# Substitutions in a nanobody against a Sphingomonas Nif11 family protein

The surface this nanobody covers is mostly helical, with aromatic and aliphatic side chains lying among arginines and acidic residues. It belongs to a Nif11 family protein from an unclassified Sphingomonas, and the sequence used may be just one domain. All structures and binding effects here come from computation, not measurement.

Target sequence: MTVQNALLFLATARRDAALRTELDAQRDDSGALCRLGRARGLEFDPGALQQAFRHEWALRALREGKGGG

Starting nanobody: QVQLVESGGGLVQAGGSLRLSCAVSGRTFSSYNMGWFRQAPGKEREFVAGINSLFGTTYVADSAKGRFTISRDNAKNSVYLQMDSLKPEDTALYYCAATRSLLAGSGVRPSDYDYWGQGTQVTVSS

Folding the sequences together gives this model.
């Protein structure tokens, strides 16, 4: 399972209100989130999803932090 | 409906430590992504640290990396910010914030969070 697929899944959800609603309905169930990804052709496991959140947080914080400098 | 109450602020000398607490009312604390923000006079509210609900993943902003640690205790419905090696630049009003949105599990903007506390003042003297 790849972290890249999990990152794509999160990026897709930020652009797709219906997927975002489905994610929020399953926010406490990493297995269900992985099944949502697989249904869209993006396979990842819970560990890959966790790493994707960590990577995304770092990237978003970097973009927002540059405004503080 | 959720309410957030910060505590633990105060006056401390540079190099010192403080531990901030945020008590969260409500039955679903474990489902909230939590963040700490701060605002110095004349500045915008800025992200300090966050912890998400799904994995307990934490992130600390670069300005506080290595010095601040965020943690949560679901049994006590509380989130904490341990602040070590404090600098005068850390002086600010510190806010606790919360949201149930999953994508805010990597939230760094005030708009990513739905609920806010009133803030606790941290003042670091040289």
């Amino acid at each position: 399972m790849t972290v890249q697929n999990a990152l794509l899944f999160l990026a897709t959800a930020r652009r797709d209100a219906a997927l975002r609603t489905e994610l929020d309905a399953q926010r406490d169930d990493s297995g269900a989130l992985c099944r949502l990804g697989r249904a869209r052709g993006l396979e990842f496991d819970p560990g890959a999803l966790q790493q994707a959140f960590r990577h995304e947080w770092a990237l978003r914080a970097l973009r927002e932090g540059k405004g503080g400098g | 409906q959720v309410q957030l109450v910060e505590s633990g602020g105060g006056l401390v000398q540079a190099g010192g430590s403080l531990r901030l607490s945020c008590a969260v009312s409500g039955r679903t604390f474990s489902s909230y992504n939590m963040g700490w923000f701060r605002q110095a006079p004349g500045k915008e509210r800025e992200f300090v640290a966050g912890i998400n609900s799904l994995f307990g993943t934490t992130y600390v902003a670069d300005s506080a990396k290595g010095r601040f640690t965020i943690s949560r205790d679901n049994a006590k419905n509380s989130v904490y910010l341990q602040m070590d090696s404090l600098k005068p630049e850390d002086t600010a009003l510190y806010y606790c914030a919360a949201t149930r949105s999953l994508l805010a599990g990597s939230g760094v903007r005030p708009s990513d969070y739905d609920y806010w506390g009133q803030g606790t003042q941290v003042t670091v003297s040289s």

Numbering runs sequentially along each chain and follows no antibody scheme. In the starting model, the binder's CDR2 loop lies against the target from P46 to A61, with framework residue F47 joining it on target W57. CDR3 reaches from target R14 and L23 across to R60 and E64, while S31 in CDR1 hydrogen-bonds to target D28. Each variant is built on the best design so far, the incumbent, and compared with it.

1. Model output for T28D: essentially unaltered binding to the target. Neither threonine nor aspartate at this CDR1 position makes steady contact, so the added charge has no obvious partner. Binder N52 loses its packing on target W57, and binder R100 its backbone hydrogen bond to target R27, at no evident cost. The starting design remains the incumbent.

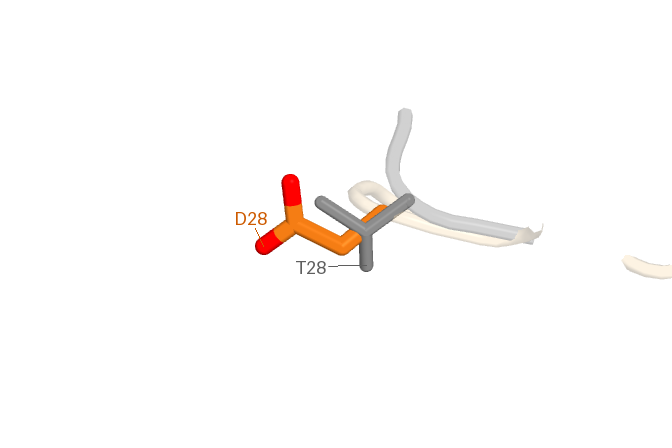
T28D, with the old side chain in gray and the new in orange; target residues, blue in these close-ups, are too distant to be drawn here. Here and below, any dashes link polar atoms that lie close in one sampled model; the text follows the consensus of the predictions, so the two can differ.

2. Predicted affinity for the Y113M variant goes down. This CDR3 tyrosine only grazes target W57, and with methionine the model finds no reliable placement for the binder. So faint a contact does not explain the loss, and Y113 stays.

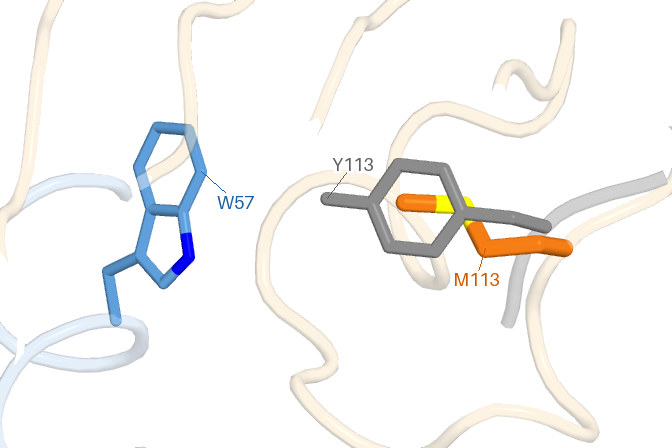
Y113M, shown with target W57.

3. The modelled interaction between the target and the G107W variant suffers. G107 in CDR3 makes a backbone hydrogen bond to target W57, and the tryptophan version yields no dependable complex. Glycine lets a backbone approach closely and turn sharply, so a large indole probably interferes with one or both. Glycine is retained.

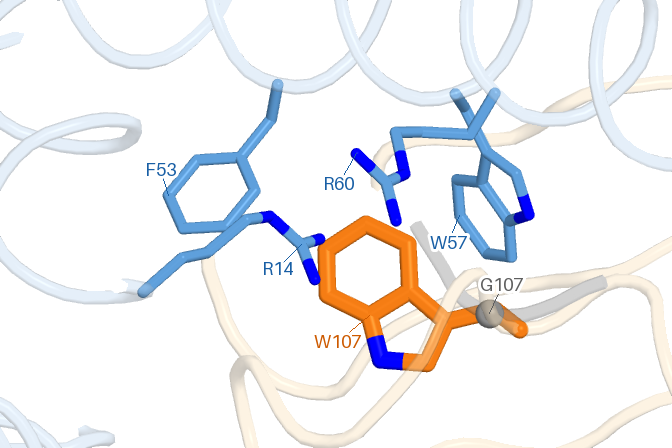
G107W, shown with target R14, F53, W57 and R60.

4. I51V in the binder is expected to leave affinity for the target about intact. Isoleucine and valine at this CDR2 position both merely brush target W57. Each is a branched hydrophobe, and the methyl group that separates them seems to matter little. The incumbent stands.

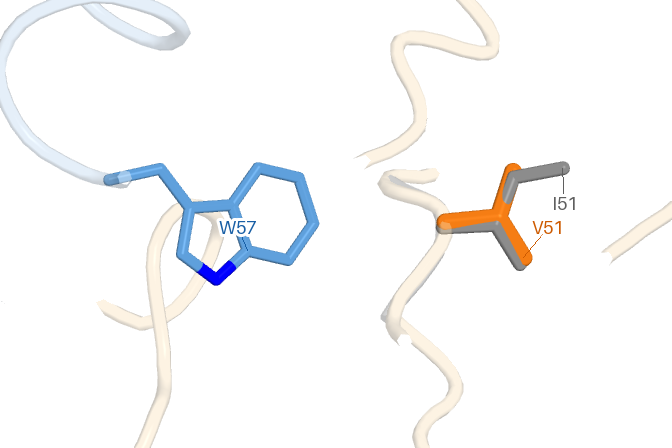
I51V, shown with target W57.

5. Model output for N52Q with T57V: improved binding to the target. In CDR2, the longer glutamine packs on target F53, whereas asparagine lay on W57. Valine keeps threonine's contacts with target R54 and W57 but replaces a hydroxyl with a methyl, which may suit the tryptophan ring better. Binder L54 loses contact with target S30. Neither substitution can be credited alone, and the pair becomes the incumbent.

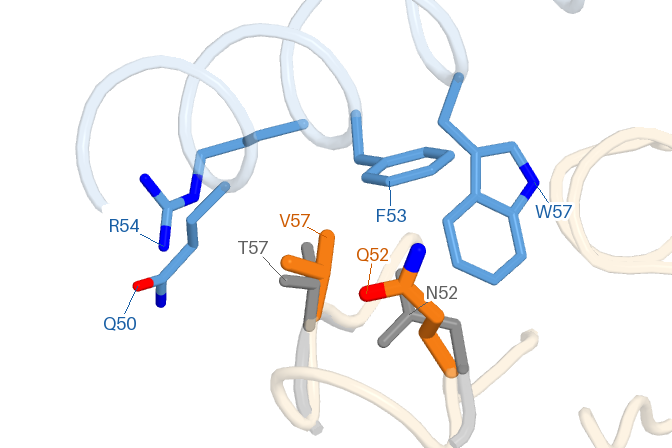
T57V and N52Q, shown with target Q50, F53, R54 and W57.

6. Predicted affinity for the variant with V57K, L102Y and A104W falls sharply. No credible binding arrangement emerges. Lysine puts a positive charge where valine packed on target R54 and W57. In CDR3, tyrosine enlarges a leucine nestled against target R27, L33 and F53, and tryptophan replaces an alanine that hardly reaches target R60. Repulsion and crowding are both plausible, and all three are discarded.

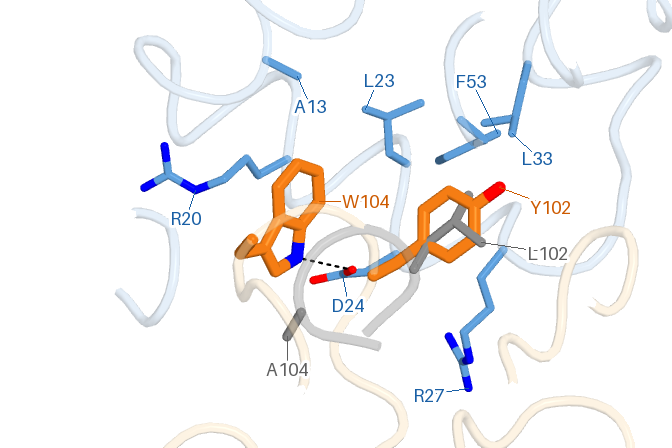
L102Y and A104W, shown with target A13, R20, L23, D24, R27, L33 and F53.

7. With G105L and D112W, both in CDR3, the modelled interaction with the target suffers. Leucine gains packing and a backbone hydrogen bond on target W57, which glycine scarcely met, while binder S106 shifts away from W57 toward target R14 and R60. Tryptophan gives up the aspartate's salt bridge to target R60 and only skims R60 and E64. The lost charge pair may outweigh the gains, though the substitutions are not tested apart. Neither is kept.

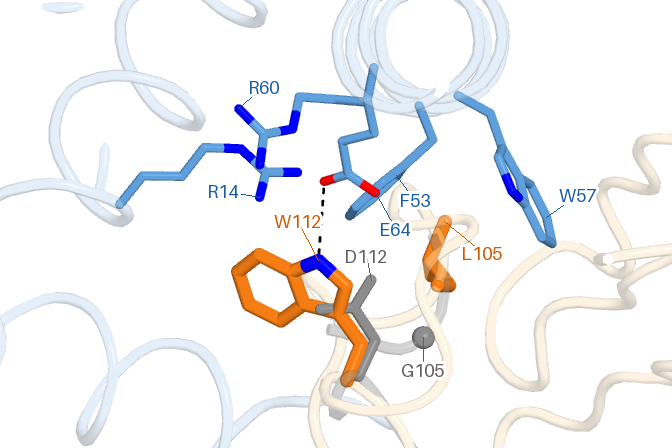
D112W and G105L, shown with target R14, F53, W57, R60 and E64.

8. L102F and A104P in the binder are expected to lower affinity for the target. Phenylalanine keeps leucine's packing partners and adds target L23, but the backbone hydrogen bond to target D24 disappears. Proline makes only glancing contact, and neighbouring L103 loses its backbone bond to target R60. A bulkier side chain and a stiffer backbone may distort the loop, a cost that a new salt bridge from binder R109 to target E64 does not repay. The incumbent stays.

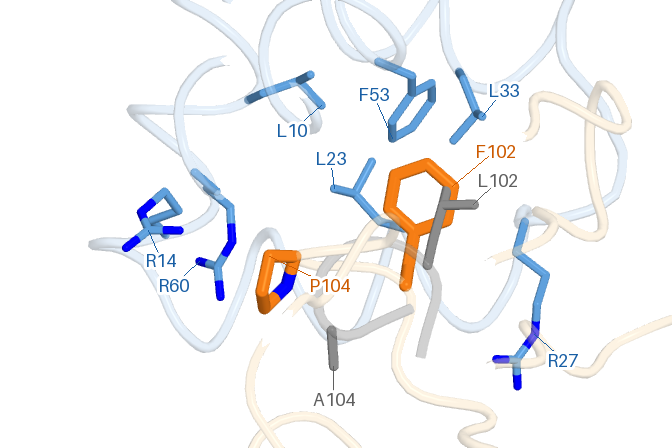
L102F and A104P, shown with target L10, R14, L23, R27, L33, F53 and R60.

9. Model output for G50L with L103E: severely impaired binding to the target. In CDR3, glutamate forms a salt bridge with target R60 but abandons leucine's packing on L10, A13, R14, R20 and L23. The new CDR2 leucine presses on target W57, which glycine hardly contacted. The whole binder shifts, separating its F47 from target W57 and its S31 from target D28. Either lost packing or added bulk could be responsible, and both substitutions are dropped.

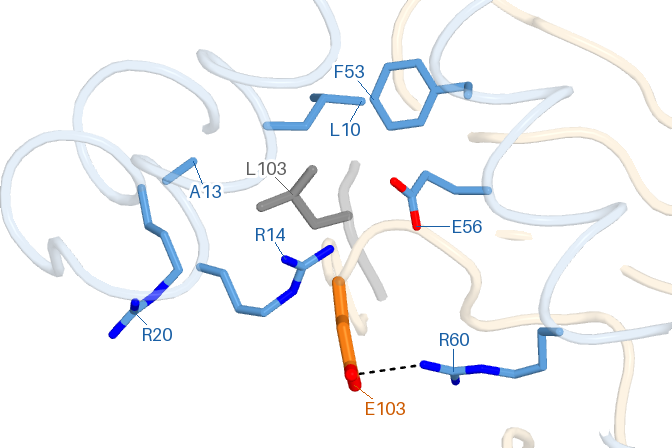
L103E, shown with target L10, A13, R14, R20, F53, E56 and R60.

10. Predicted affinity for the F55Q and Y113I variant drops steeply. The model cannot settle on a complex. F55 in CDR2 rests against target S30, P46, L49, Q50 and F53, a largely nonpolar patch that a polar amide would probably fill poorly. Y113 makes little contact, yet replacing it also hurt in variant 2, so the cause may be shared. Both original residues remain.

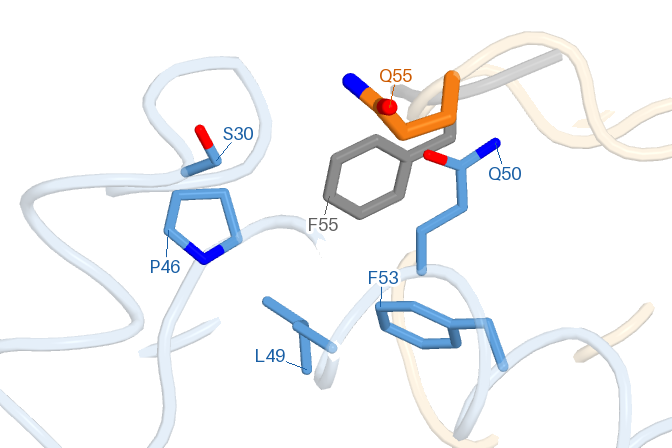
F55Q, with the variant laid onto the earlier design's pose, shown with target S30, P46, L49, Q50 and F53.

11. The computed interaction between the target and the G50F variant suffers. Phenylalanine packs on target W57, but binder V57 loses its own contact with that ring. Binder L102 also leaves target L33, and L103 loses its backbone bond to target R60. The space beside glycine seems too small to fill without displacing other contacts, so G50 is kept.

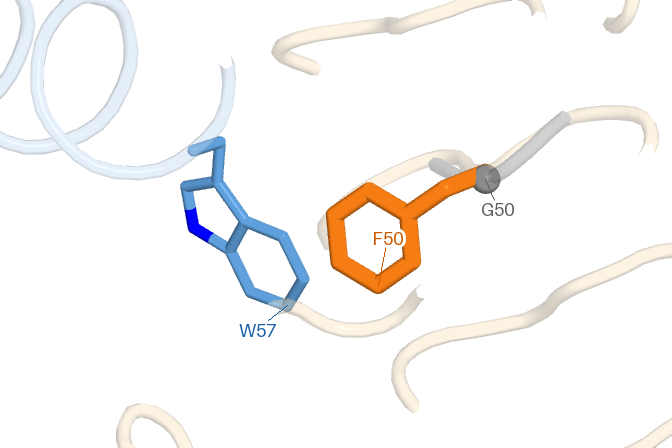
G50F, shown with target W57.

12. L103Y in the binder is expected to raise affinity for the target. Tyrosine retains packing on target R14 and R20 and the backbone bond to R60. It trades leucine's contacts with target L10, A13 and L23 for packing and hydrogen bonds with E56 and R60. A ring with a hydroxyl likely suits this site because it can lie against arginine side chains while also meeting polar partners. This variant becomes the incumbent.

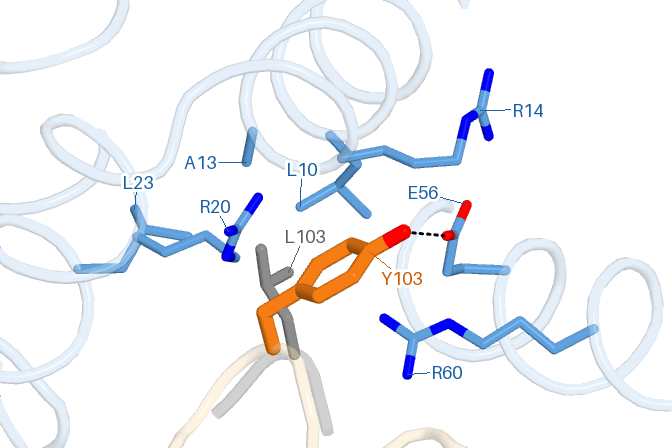
L103Y, shown with target L10, A13, R14, R20, L23, E56 and R60.

13. Model output for S106I, R109L and Y113H, all in CDR3: improved binding to the target. Isoleucine keeps serine's packing and backbone bond on target W57, loses the bond to R60, and adds packing on F53 and E56. Leucine still lies against target E64, without arginine's salt bridge, and histidine makes no lasting contact. Nearby, binder L102 exchanges target F53 for L23. Covering the aromatic surface with isoleucine is a plausible source of the gain, but it is not isolated. All three enter the incumbent.

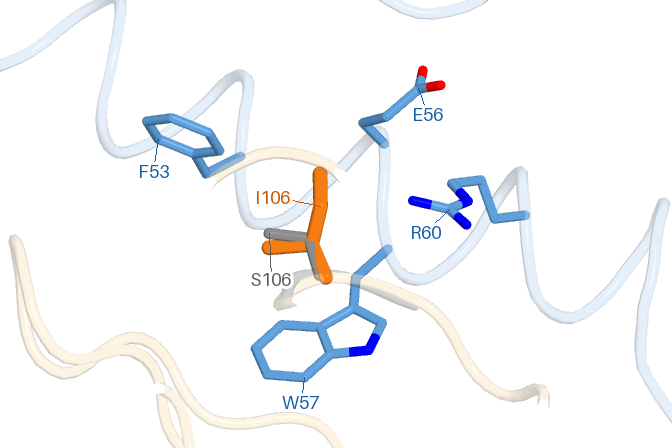
S106I, shown with target F53, E56, W57 and R60.

14. Predicted affinity for the variant with L102E, I106V and L109H goes down greatly. No trustworthy complex results. Glutamate brings a charge to the site against target L23, R27 and L33, close to acidic D24. Valine shortens the side chain covering target F53 and W57, and histidine replaces the leucine on target E64. Burying the charge is a likely problem, though unproven. None is adopted.

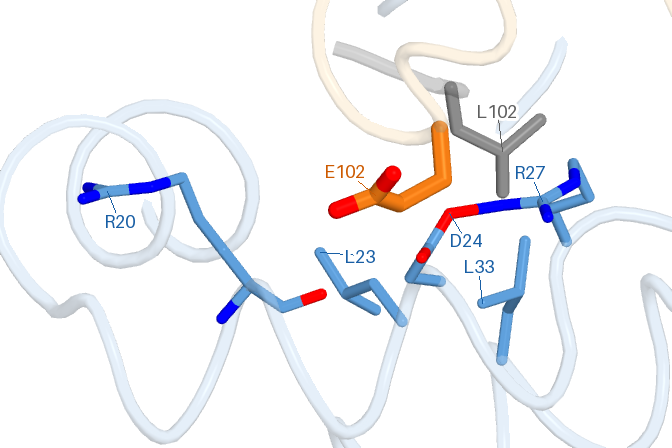
L102E, shown with target R20, L23, D24, R27 and L33.

15. The modelled interaction between the target and the Y59F variant is largely unaffected. Phenylalanine packs on target W57, A58 and A61 just as the CDR2 tyrosine does. This suggests that the ring does the work and the hydroxyl is dispensable. The incumbent keeps Y59.

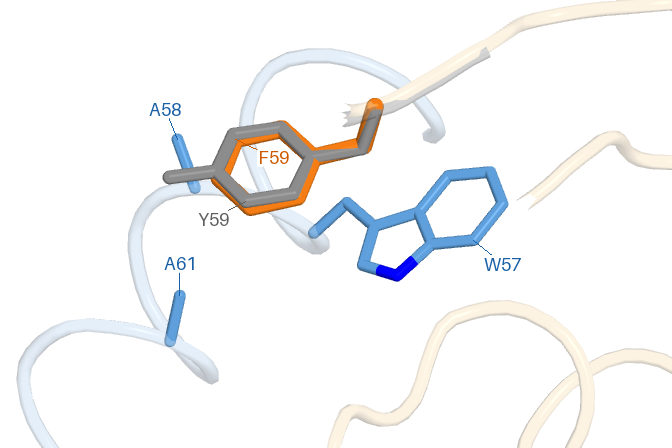
Y59F, shown with target W57, A58 and A61.

16. G50L and L109I in the binder are expected to lower affinity for the target substantially. The binder can no longer be placed with confidence. Isoleucine is a modest change to the leucine on target E64, whereas G50L again adds bulk beside target W57. Variants 9 and 11 make crowding at binder position 50 the stronger suspect. Both are set aside.

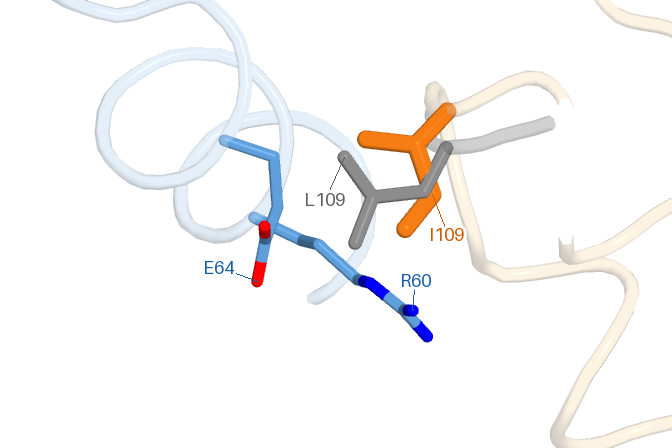
L109I, shown with target R60 and E64.

17. Model output for V57Y, Y59T and L102V: greatly impaired binding to the target. The complex becomes too uncertain to read. Tyrosine adds bulk against target R54 and W57, threonine removes the ring lying on W57, A58 and A61, and valine shortens the reach toward L23 and L33. Any of these could spoil the fit, and the incumbent is unchanged.

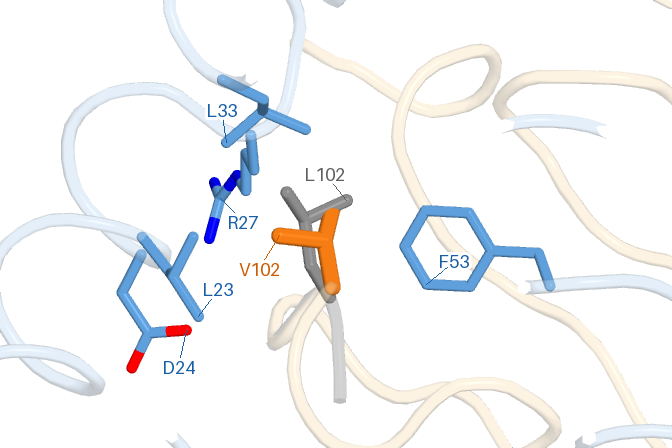
L102V, shown with target L23, D24, R27, L33 and F53.

18. Predicted affinity for the variant with Q52S, Y103L and I106S falls a long way. S52 still touches target F53 and adds W57. L103, however, lacks tyrosine's hydrogen bond to target E56 and its packing on the arginines, and S106 no longer covers target F53 and E56. Binder F47, L54 and F55 also lose contacts. The result fits variants 12 and 13, two of whose substitutions it reverses, and nothing is carried forward.

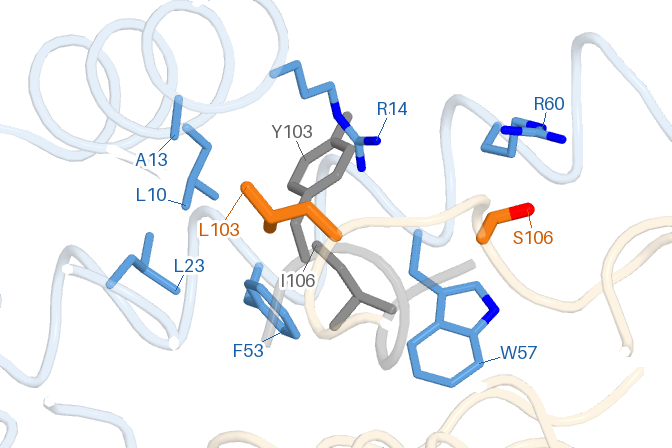
Y103L and I106S, shown with target L10, A13, R14, L23, F53, W57 and R60.

19. With F55G, V57T and I106S, the modelled interaction with the target suffers badly. No convincing arrangement is found. Glycine removes the ring from the patch around target P46 and L49, while threonine and serine return hydroxyls to the neighbourhood of target W57. Those two residues were compatible with the starting complex, which points toward F55G without isolating it. The incumbent holds.

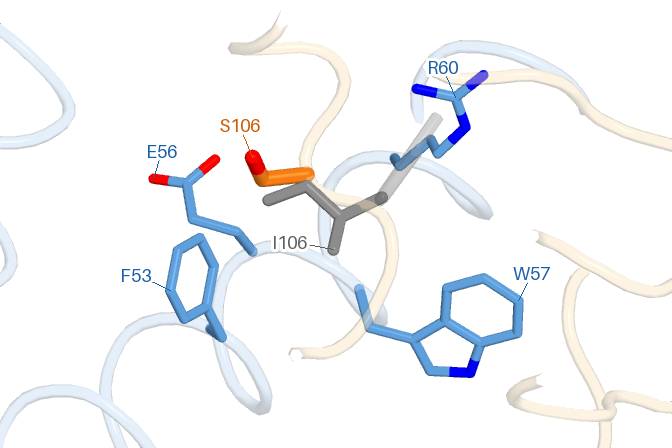
I106S, shown with target F53, E56, W57 and R60.

The best design overall is variant 13, which carries N52Q, T57V, L103Y, S106I, R109L and Y113H. It is predicted to bind far better than the start, with a confidently modelled interface.

Final nanobody: QVQLVESGGGLVQAGGSLRLSCAVSGRTFSSYNMGWFRQAPGKEREFVAGIQSLFGVTYVADSAKGRFTISRDNAKNSVYLQMDSLKPEDTALYYCAATRSLYAGIGVLPSDHDYWGQGTQVTVSS

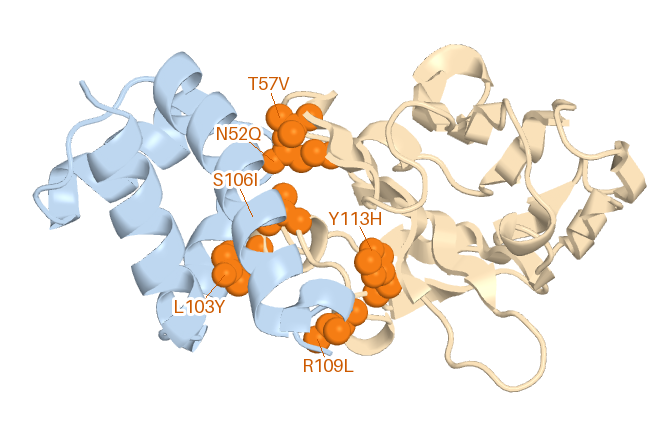
The whole final complex, with the target in pale blue, the binder in pale orange and the side chains that differ from the start as orange spheres.

Against this target, the predictions favor close nonpolar packing around its F53 and W57. On the binder, that means F47 and F55, an aromatic ring at 59, and the combination of Q52, V57 and I106. They favor leucine at binder position 102, against target L23, R27 and L33, and tyrosine at 103, where it packs among target arginines and hydrogen-bonds to E56. Binder D112 appears worth keeping for its salt bridge to target R60. The best single-substitution evidence for a gain is Y103, since the other gains come in groups.

The predictions disfavor bulky replacements for binder G50 and G107, both near target W57. Variants that remove the ring at binder position 55, resize L102 or put charges at 57, 102 or 103 also fare poorly, though always alongside other substitutions. Added contact seems useful only when it preserves the surrounding fit, so the favored binder keeps those glycines and covers the target's aromatic surface without crowding it.